# A minibinder against an actinomycete single-stranded DNA-binding protein

The binder covered a surface of β-strands and adjoining loops on the single-stranded DNA-binding protein from Actinomycetes. Aromatic and valine side chains gave this surface a hydrophobic patch, with charged residues nearby and a threonine-bearing turn to one side.

Target sequence: MSIPTQMSLVGFIASDPDLHFTTAGAEYLRVRVGVEQWRREVDGNFTKLDPTFHDMVAFESTARETYARFRKGDTFVASGYIHEYEVERRDGSSVIKEEFVARNIGHNVNKTAYEVQRRRLEPTAPAPQTSPATASPAVGF

The starting design was a three-helix minibinder of 65 residues, with helix 2 making most of the contact.

Starting sequence: GIVYSEEDRELLRLLDELMERAKRRGNEEAFLDFFRLYDQIASSERDYSHEAIRRRIREILERSQ

A model of the two together, with the target as the first chain:
Amino acid sequence: MSIPTQMSLVGFIASDPDLHFTTAGAEYLRVRVGVEQWRREVDGNFTKLDPTFHDMVAFESTARETYARFRKGDTFVASGYIHEYEVERRDGSSVIKEEFVARNIGHNVNKTAYEVQRRRLEPTAPAPQTSPATASPAVGF
Amino acid sequence: GIVYSEEDRELLRLLDELMERAKRRGNEEAFLDFFRLYDQIASSERDYSHEAIRRRIREILERSQ
């Protein structure tokens, strides 16, 4: 059995996160993210390039928790996948777009100091499985 | 604010139901494809035709059946 992995994205929040609701009340978040770019030179040094910018989305509890814990400028590590889609415009032309769908996201410990508050610091009744709305986008779609 | 036509509202309601159905079935690809159609209608840019949206819905449904 191989180690199960997910694709990751490492970057920084490039716009104020914005939490949205569908008419049925489902939560989603849209945000621009930036990815630092570097060029490795022949002599082994690195030259910093301009960042590239991309769309990131999250759903349900991941959307809510990202909105609550991230601001523009914060660095992050996310796991998830790329969703590629076609947009047909009114004039009949089409464009291919892509977005990173975040299933998990956290602050980058190499860049940000933070404290962890553990939710089970004292015994409580187990939370109901309202957690289908929880972070796993595979179930939170 | 944005003013939605009756056809926009109809499509948004339909897409909400389709997104919820895809979620219940665990069909992540269908969920995302319906979401992008929803967002295309709900965004302020409004660069879409209703026929193209309906055609795409049919394609997604056929693929996910």
């Amino acid at each position: 059995m191989s180690i199960p992995t997910q694709m990751s994205l490492v970057g920084f929040i490039a716009s104020d996160p914005d939490l949205h609701f569908t008419t049925a009340g489902a939560e989603y978040l849209r945000v621009r993210v930036g990815v630092e770019q570097w060029r490795r030179e022949v002599d082994g040094n690195f030259t910093k390039l301009d960042p590239t910018f991309h769309d990131m989305v999250a759903f349900e509890s991941t959307a809510r928790e990202t909105y609550a814990r991230f601001r523009k400028g914060d660095t992050f590590v996310a796991s998830g996948y790329i969703h590629e889609y076609e947009v047909e415009r009114r004039d009949g032309s089409s464009v291919i777009k892509e977005e990173f769908v975040a299933r998990n996201i956290g602050h980058n410990v190499n860049k940000t100091a933070y404290e962890v508050q553990r939710r089970r610091l004292e015994p409580t009744a187990p939370a109901p499985q309202t957690s289908p709305a929880t972070a796993s986008p595979a179930v939170g779609f | 604010g944005i003013v939605y036509s009756e056809e926009d509202r109809e499509l948004l309601r339909l897409l909400d139901e389709l997104m919820e159905r895809a979620k219940r079935r665990g069909n992540e690809e269908a969920f995302l494809d319906f979401f992008r159609l929803y967002d295309q209608i709900a965004s302020s840019e409004r660069d879409y035709s209703h026929e193209a949206i309906r055609r795409r819905i049919r394609e997604i449904l056929e693929r996910s059946q």

Every structure and outcome here was computed, and none was measured. A script chose the changes and applied them to the best design so far.

## Helix 2 beside the target's Tyr81

For Glu28Gln, the predicted verdict on binding was neutral. The binder's glutamate had formed a salt bridge with target Arg103, hydrogen-bonded to Tyr81 and rested against Tyr81 and Phe141. Glutamine lost Phe141, but kept Tyr81 and hydrogen-bonded to Arg103, so a neutral polar group seemed sufficient. The change was not kept.

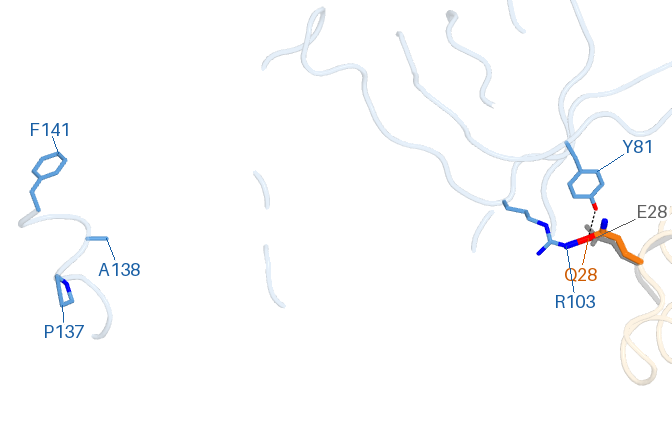
Glu28Gln near target Tyr81, Arg103 and Phe141, with the old side chain in gray, the new one in orange and target residues in blue. Throughout, dashed lines are the polar contacts of just the one model drawn; the text follows the consensus of the predictions, so the two can differ.

Versus the starting design, the Leu32Gly variant was predicted to be about an equally good binder. Leucine had nestled among target Phe59, Tyr81, His83 and Val101, whereas glycine only grazed His83. Binder Lys23 also lost its contact with target Phe141, and binder Glu28 its hydrogen bond to Tyr81. The contacts did not explain why these losses cost so little. Leu32 stayed.

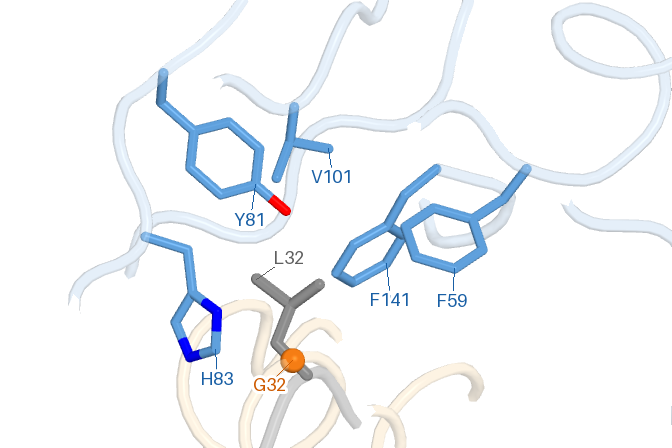
Leu32Gly among target Phe59, Tyr81, His83 and Val101.

## The flanking helices and the middle of helix 2

The variant with Leu15Tyr, Glu17Arg and Arg56Lys was modelled to associate far less readily than the starting design. None of the original residues had touched the target consistently, and the variant could not be placed reliably, so contacts offered no explanation. An effect on the binder's own fold was one possibility. The variant was dropped.

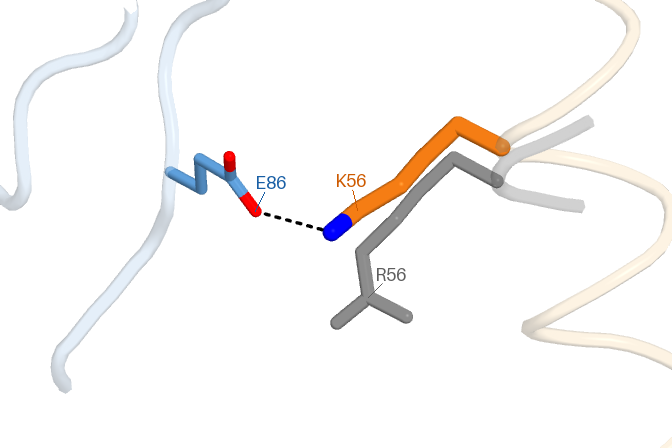
Arg56Lys near target Glu86.

Taken together, Leu32Gln, Arg36Leu and Asp39Trp greatly worsened predicted binding and were discarded. Before the changes, binder Leu32 had covered the hydrophobic patch, Arg36 had leaned on target Tyr85 and paired with target Glu99, and Asp39 had paired with target Arg30. No dependable bound structure emerged afterwards. Putting a polar group on the patch while removing those charges plausibly spoiled the match, but no single change could be blamed.

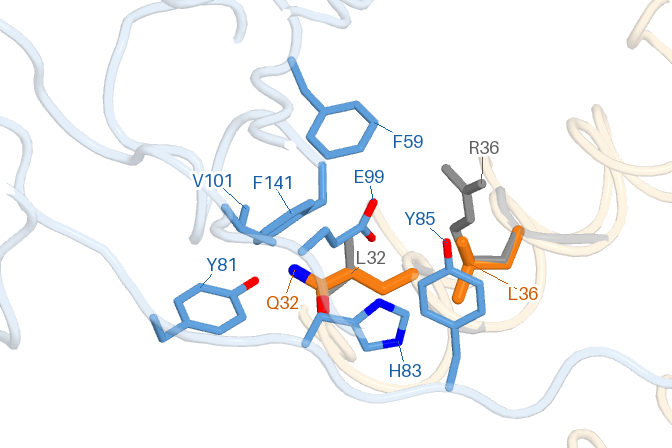
Arg36Leu and Leu32Gln laid onto the earlier design's pose, near target Phe59, His83, Tyr85 and Glu99.

## Helix 1 at the threonine turn

For Asp16Ser, the computed binding verdict was favorable, and the variant became the best design so far. Aspartate had hydrogen-bonded to target Thr22 and Thr23 and to the backbone of Thr23 and Ala24, while lying against Ala24. Serine kept bonds to Thr23 and the Ala24 backbone. Since contact decreased, the gain may have come from avoiding the cost of stripping water from a carboxylate beside an uncharged turn.

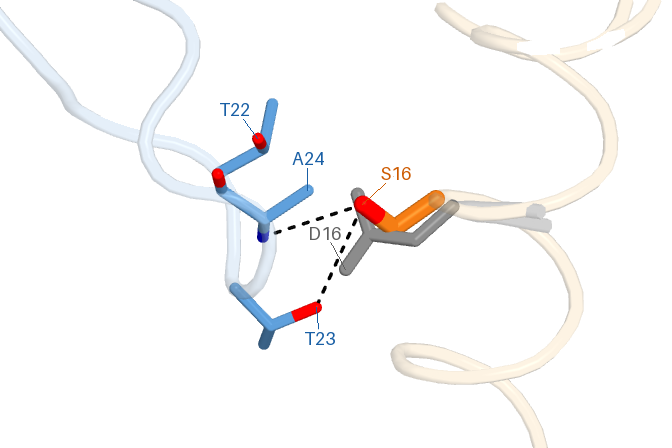
Asp16Ser beside target Thr22, Thr23 and Ala24.

## Helix 2 across the strands

Against the best design so far, the Asp33Asn variant was expected to bind about equally well. Aspartate's hydrogen bond to target His83 gave way to a glancing contact, which suggested that this bond contributed little. Asp33 was retained.

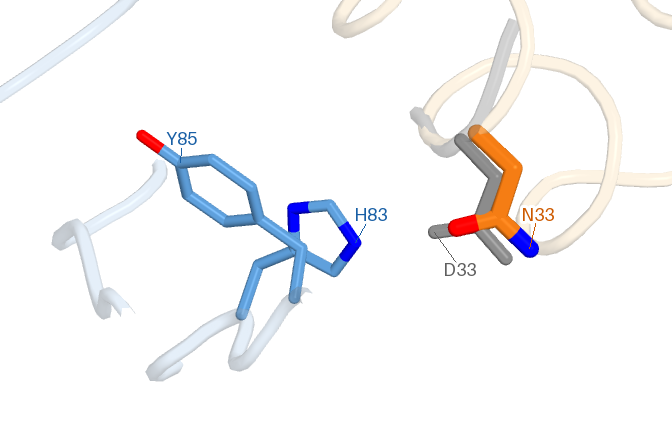
Asp33Asn beside target His83 and Tyr85.

With Glu28Asp, Asp39Pro and Asp47Ala, the binder was predicted to associate far less readily, and the changes were set aside. Binder Glu28 had engaged target Tyr81, Arg103 and Phe141, binder Asp39 had paired with target Arg30, and binder Asp47 had met target Arg89 and the Arg90 backbone. The variant's placement was uncertain. Proline may have disrupted helix 2, although its effect was not isolated.

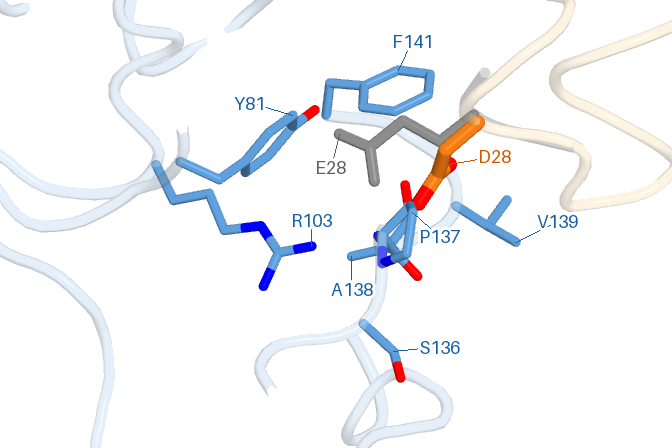
Glu28Asp laid onto the earlier design's pose, near target Tyr81, Arg103 and Phe141.

Phe31Leu, made alone, sharply worsened modelled binding. The phenyl ring had lain against target Phe59 and Phe141, but leucine found no lasting contact, and binder Ser16 lost its bond to the target's Ala24 backbone. Hydrophobicity alone was apparently not enough, and the ring's reach and flat face probably mattered. Phe31 stayed.

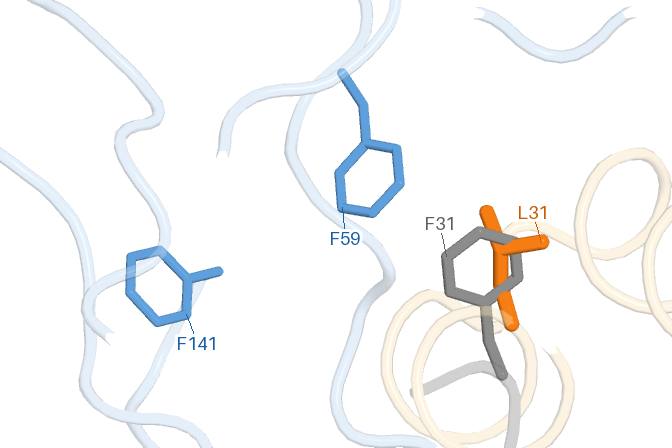
Phe31Leu near target Phe59 and Phe141.

For Arg36Asn, the predicted verdict was strongly favorable, and the change joined Ser16 in the best design so far. Arginine had rested on target Tyr85 and formed a salt bridge with Glu99. Asparagine kept the Tyr85 contact and hydrogen-bonded to target Arg30, His83 and Glu99. An amide both donates and accepts hydrogen bonds, which likely suited this mixed-charge site better than a long cation close to Arg30.

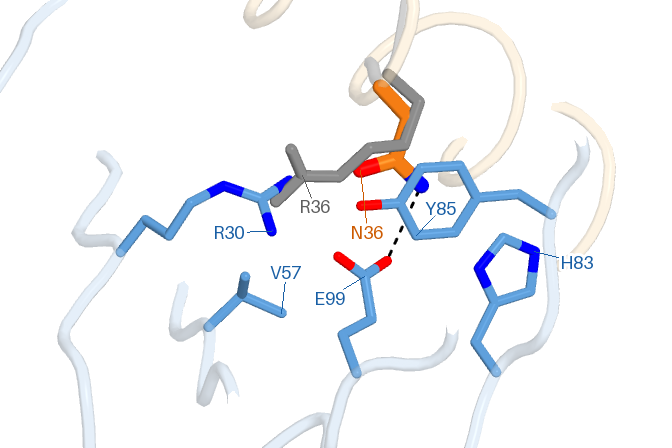
Arg36Asn among target Arg30, His83, Tyr85 and Glu99.

Versus that design, the Asp39Glu variant was computed to be a comparable binder. The longer acid preserved the salt bridge with target Arg30 and moved its packing from Arg30 to Tyr28, to which it also hydrogen-bonded. Binder Tyr38 lost its own Tyr28 contact and replaced binder Ser16 in a hydrogen bond to target Thr23. These exchanges seemed to cancel, and Asp39 was kept.

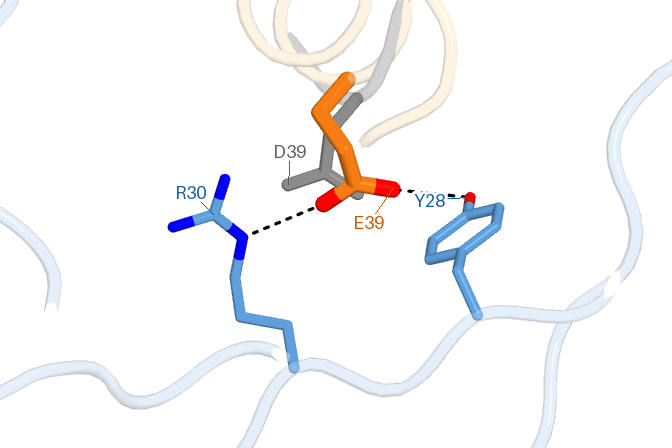
Asp39Glu beside target Tyr28 and Arg30.

## The helix 1 edge and the hydrophobic patch

The Arg13Thr variant was predicted to associate about as readily as the best design so far. Both side chains only brushed target Thr23, as expected of a peripheral position, and the hydrogen bond to Thr23 again passed from binder Ser16 to Tyr38. The change was not adopted.

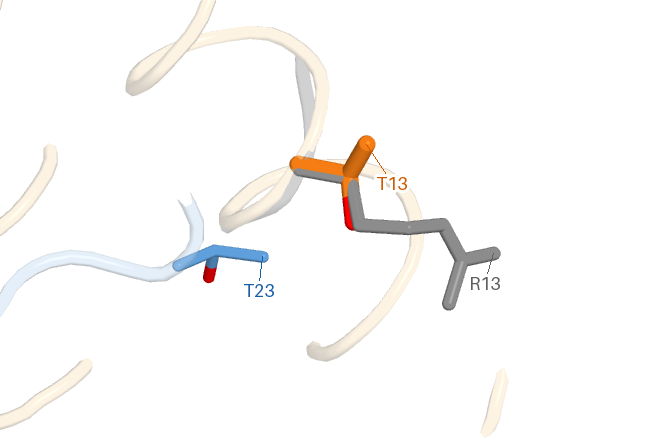
Arg13Thr near target Thr23.

Next came Phe35Trp, which greatly weakened predicted binding. Phenylalanine had sat against target Tyr28, Val57 and Phe59. Tryptophan kept these partners and also pressed on Arg30, while binder Gln40 gained contact with target Val87. However, binder Asn36 lost its hydrogen bond to Arg30, suggesting that the larger ring disturbed the neighboring polar network. Phe35 remained.

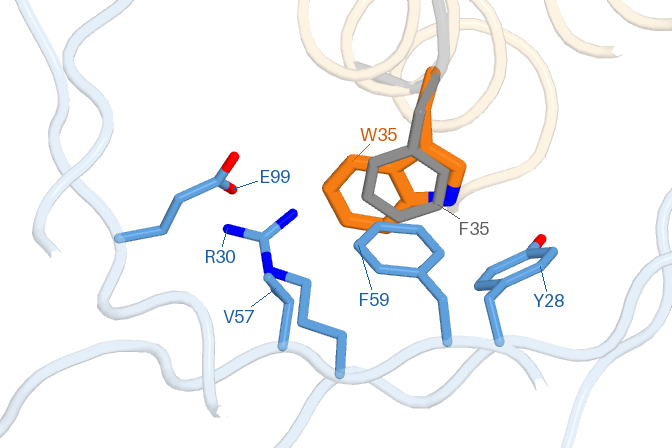
Phe35Trp among target Tyr28, Arg30, Val57 and Phe59.

## The helices and the loop facing the target's Arg90

For Leu15Tyr, Asn36Arg and Arg46Gly together, the computed verdict was strongly unfavorable. Binder Leu15 had made no regular contact, Asn36 had held the polar network, and the Arg46 backbone had hydrogen-bonded to target Arg90. The variant had no trustworthy bound arrangement. Undoing the earlier gain at position 36 probably contributed, though the other changes may have too. None was kept.

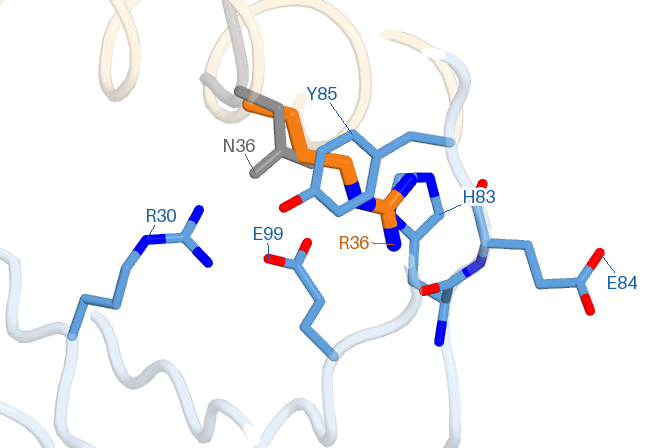
Asn36Arg laid onto the earlier design's pose, near target Arg30, His83, Tyr85 and Glu99.

Compared with the best design so far, the variant with Phe31Ile, Arg46Pro and Arg56Lys was predicted to be much the weaker binder and was dropped. Ile31 still met target Phe59 and Lys56 preserved a salt bridge that Arg56 now made with target Glu86, but proline lost the backbone bond to target Arg90. The binder shifted: its Ser16 lost the bonds to the threonine turn, its Glu20 reached that turn instead, and its Phe35 touched target Arg30. The cause of the shift was not isolated.

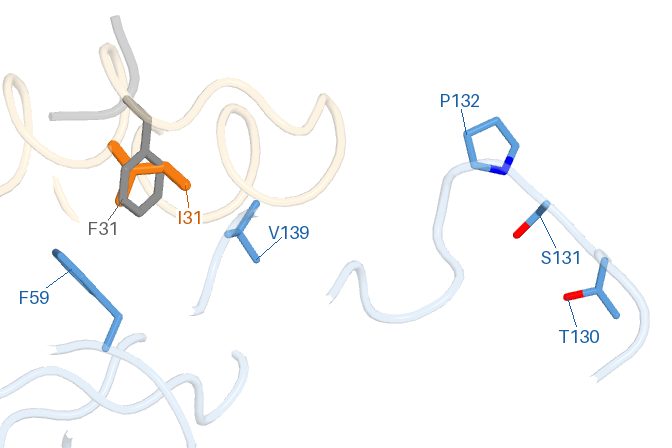
Phe31Ile near target Phe59, Pro132 and Val139.

The variant with Leu12Met, Asn36Arg and Ala52Gly was modelled to associate less readily and was not kept. Binder position 12 only skimmed target Thr23 either way, and glycine gave up most of alanine's contact with target Glu88. Arg36 met target Tyr85 and Glu99 but lacked asparagine's bonds to Arg30 and His83, and binder Phe35 lost target Val57. This fitted a preference for asparagine at position 36 without testing it separately.

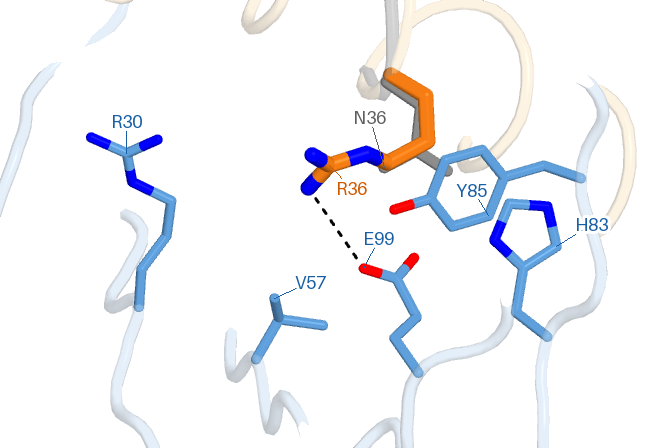
Asn36Arg among target Arg30, Val57, His83, Tyr85 and Glu99.

In combination, Ser16Ala, Tyr48Phe and Ser49Thr improved predicted binding and were carried forward. Serine 16 had hydrogen-bonded to the target's threonine turn, which alanine only grazed. In the binder's loop, Tyr48 had scarcely reached target Glu88 and Arg90, and Ser49 had no stable partner. Now the Phe48 backbone hydrogen-bonded to Arg90 and Thr49 lay against it, while binder Gln40 met target Val87. A better-seated loop may have outweighed the lost bonds, but the credit belonged to the set.

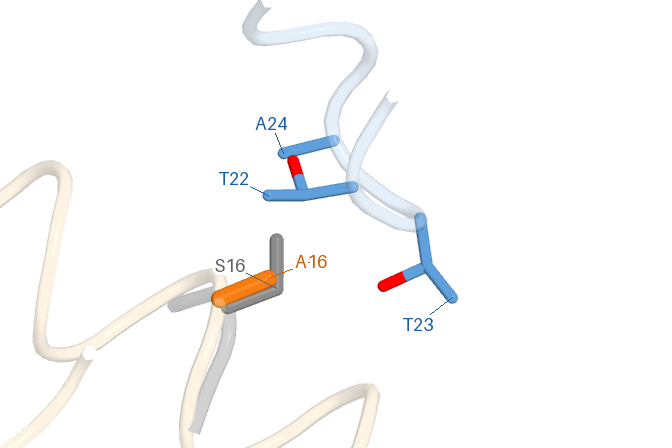
Ser16Ala beside target Thr22, Thr23 and Ala24.

## The whole interface

That variant was the best overall, differing from the start by Asp16Ala, Arg36Asn, Tyr48Phe and Ser49Thr. It was predicted to bind far better than the starting design, with a confidently modelled interface.

Final sequence: GIVYSEEDRELLRLLAELMERAKRRGNEEAFLDFFNLYDQIASSERDFTHEAIRRRIREILERSQ

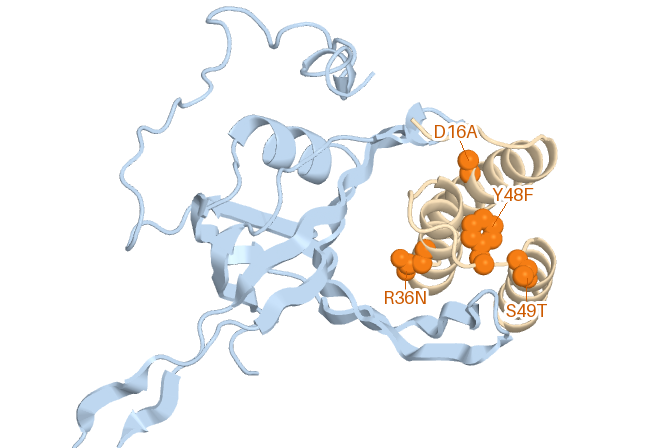
The final complex, with the target in pale blue, the binder in pale orange and side chains that differ from the start as orange spheres.

The predictions favored an interface carried by binder helix 2: phenylalanine at 31 against target Phe59, phenylalanine at 35 against target Tyr28, Val57 and Phe59, and asparagine at 36 linking target Arg30, His83 and Glu99. Either acid served at binder position 39, opposite Arg30. They also favored a small, uncharged residue at binder position 16 and, as part of a combined change, a Phe48 and Thr49 loop against target Arg90. Binder positions 13, 28, 32 and 33 tolerated the single changes tried.

The clearest things to avoid were leucine at 31, tryptophan at 35 and arginine at 36. Combinations that removed the acid at 39, placed glycine or proline at 46, or put tyrosine at 15 also fared badly, though their parts were not tested alone. Overall, the predictions favored side chains of fitting size and polarity over those that simply made more contact.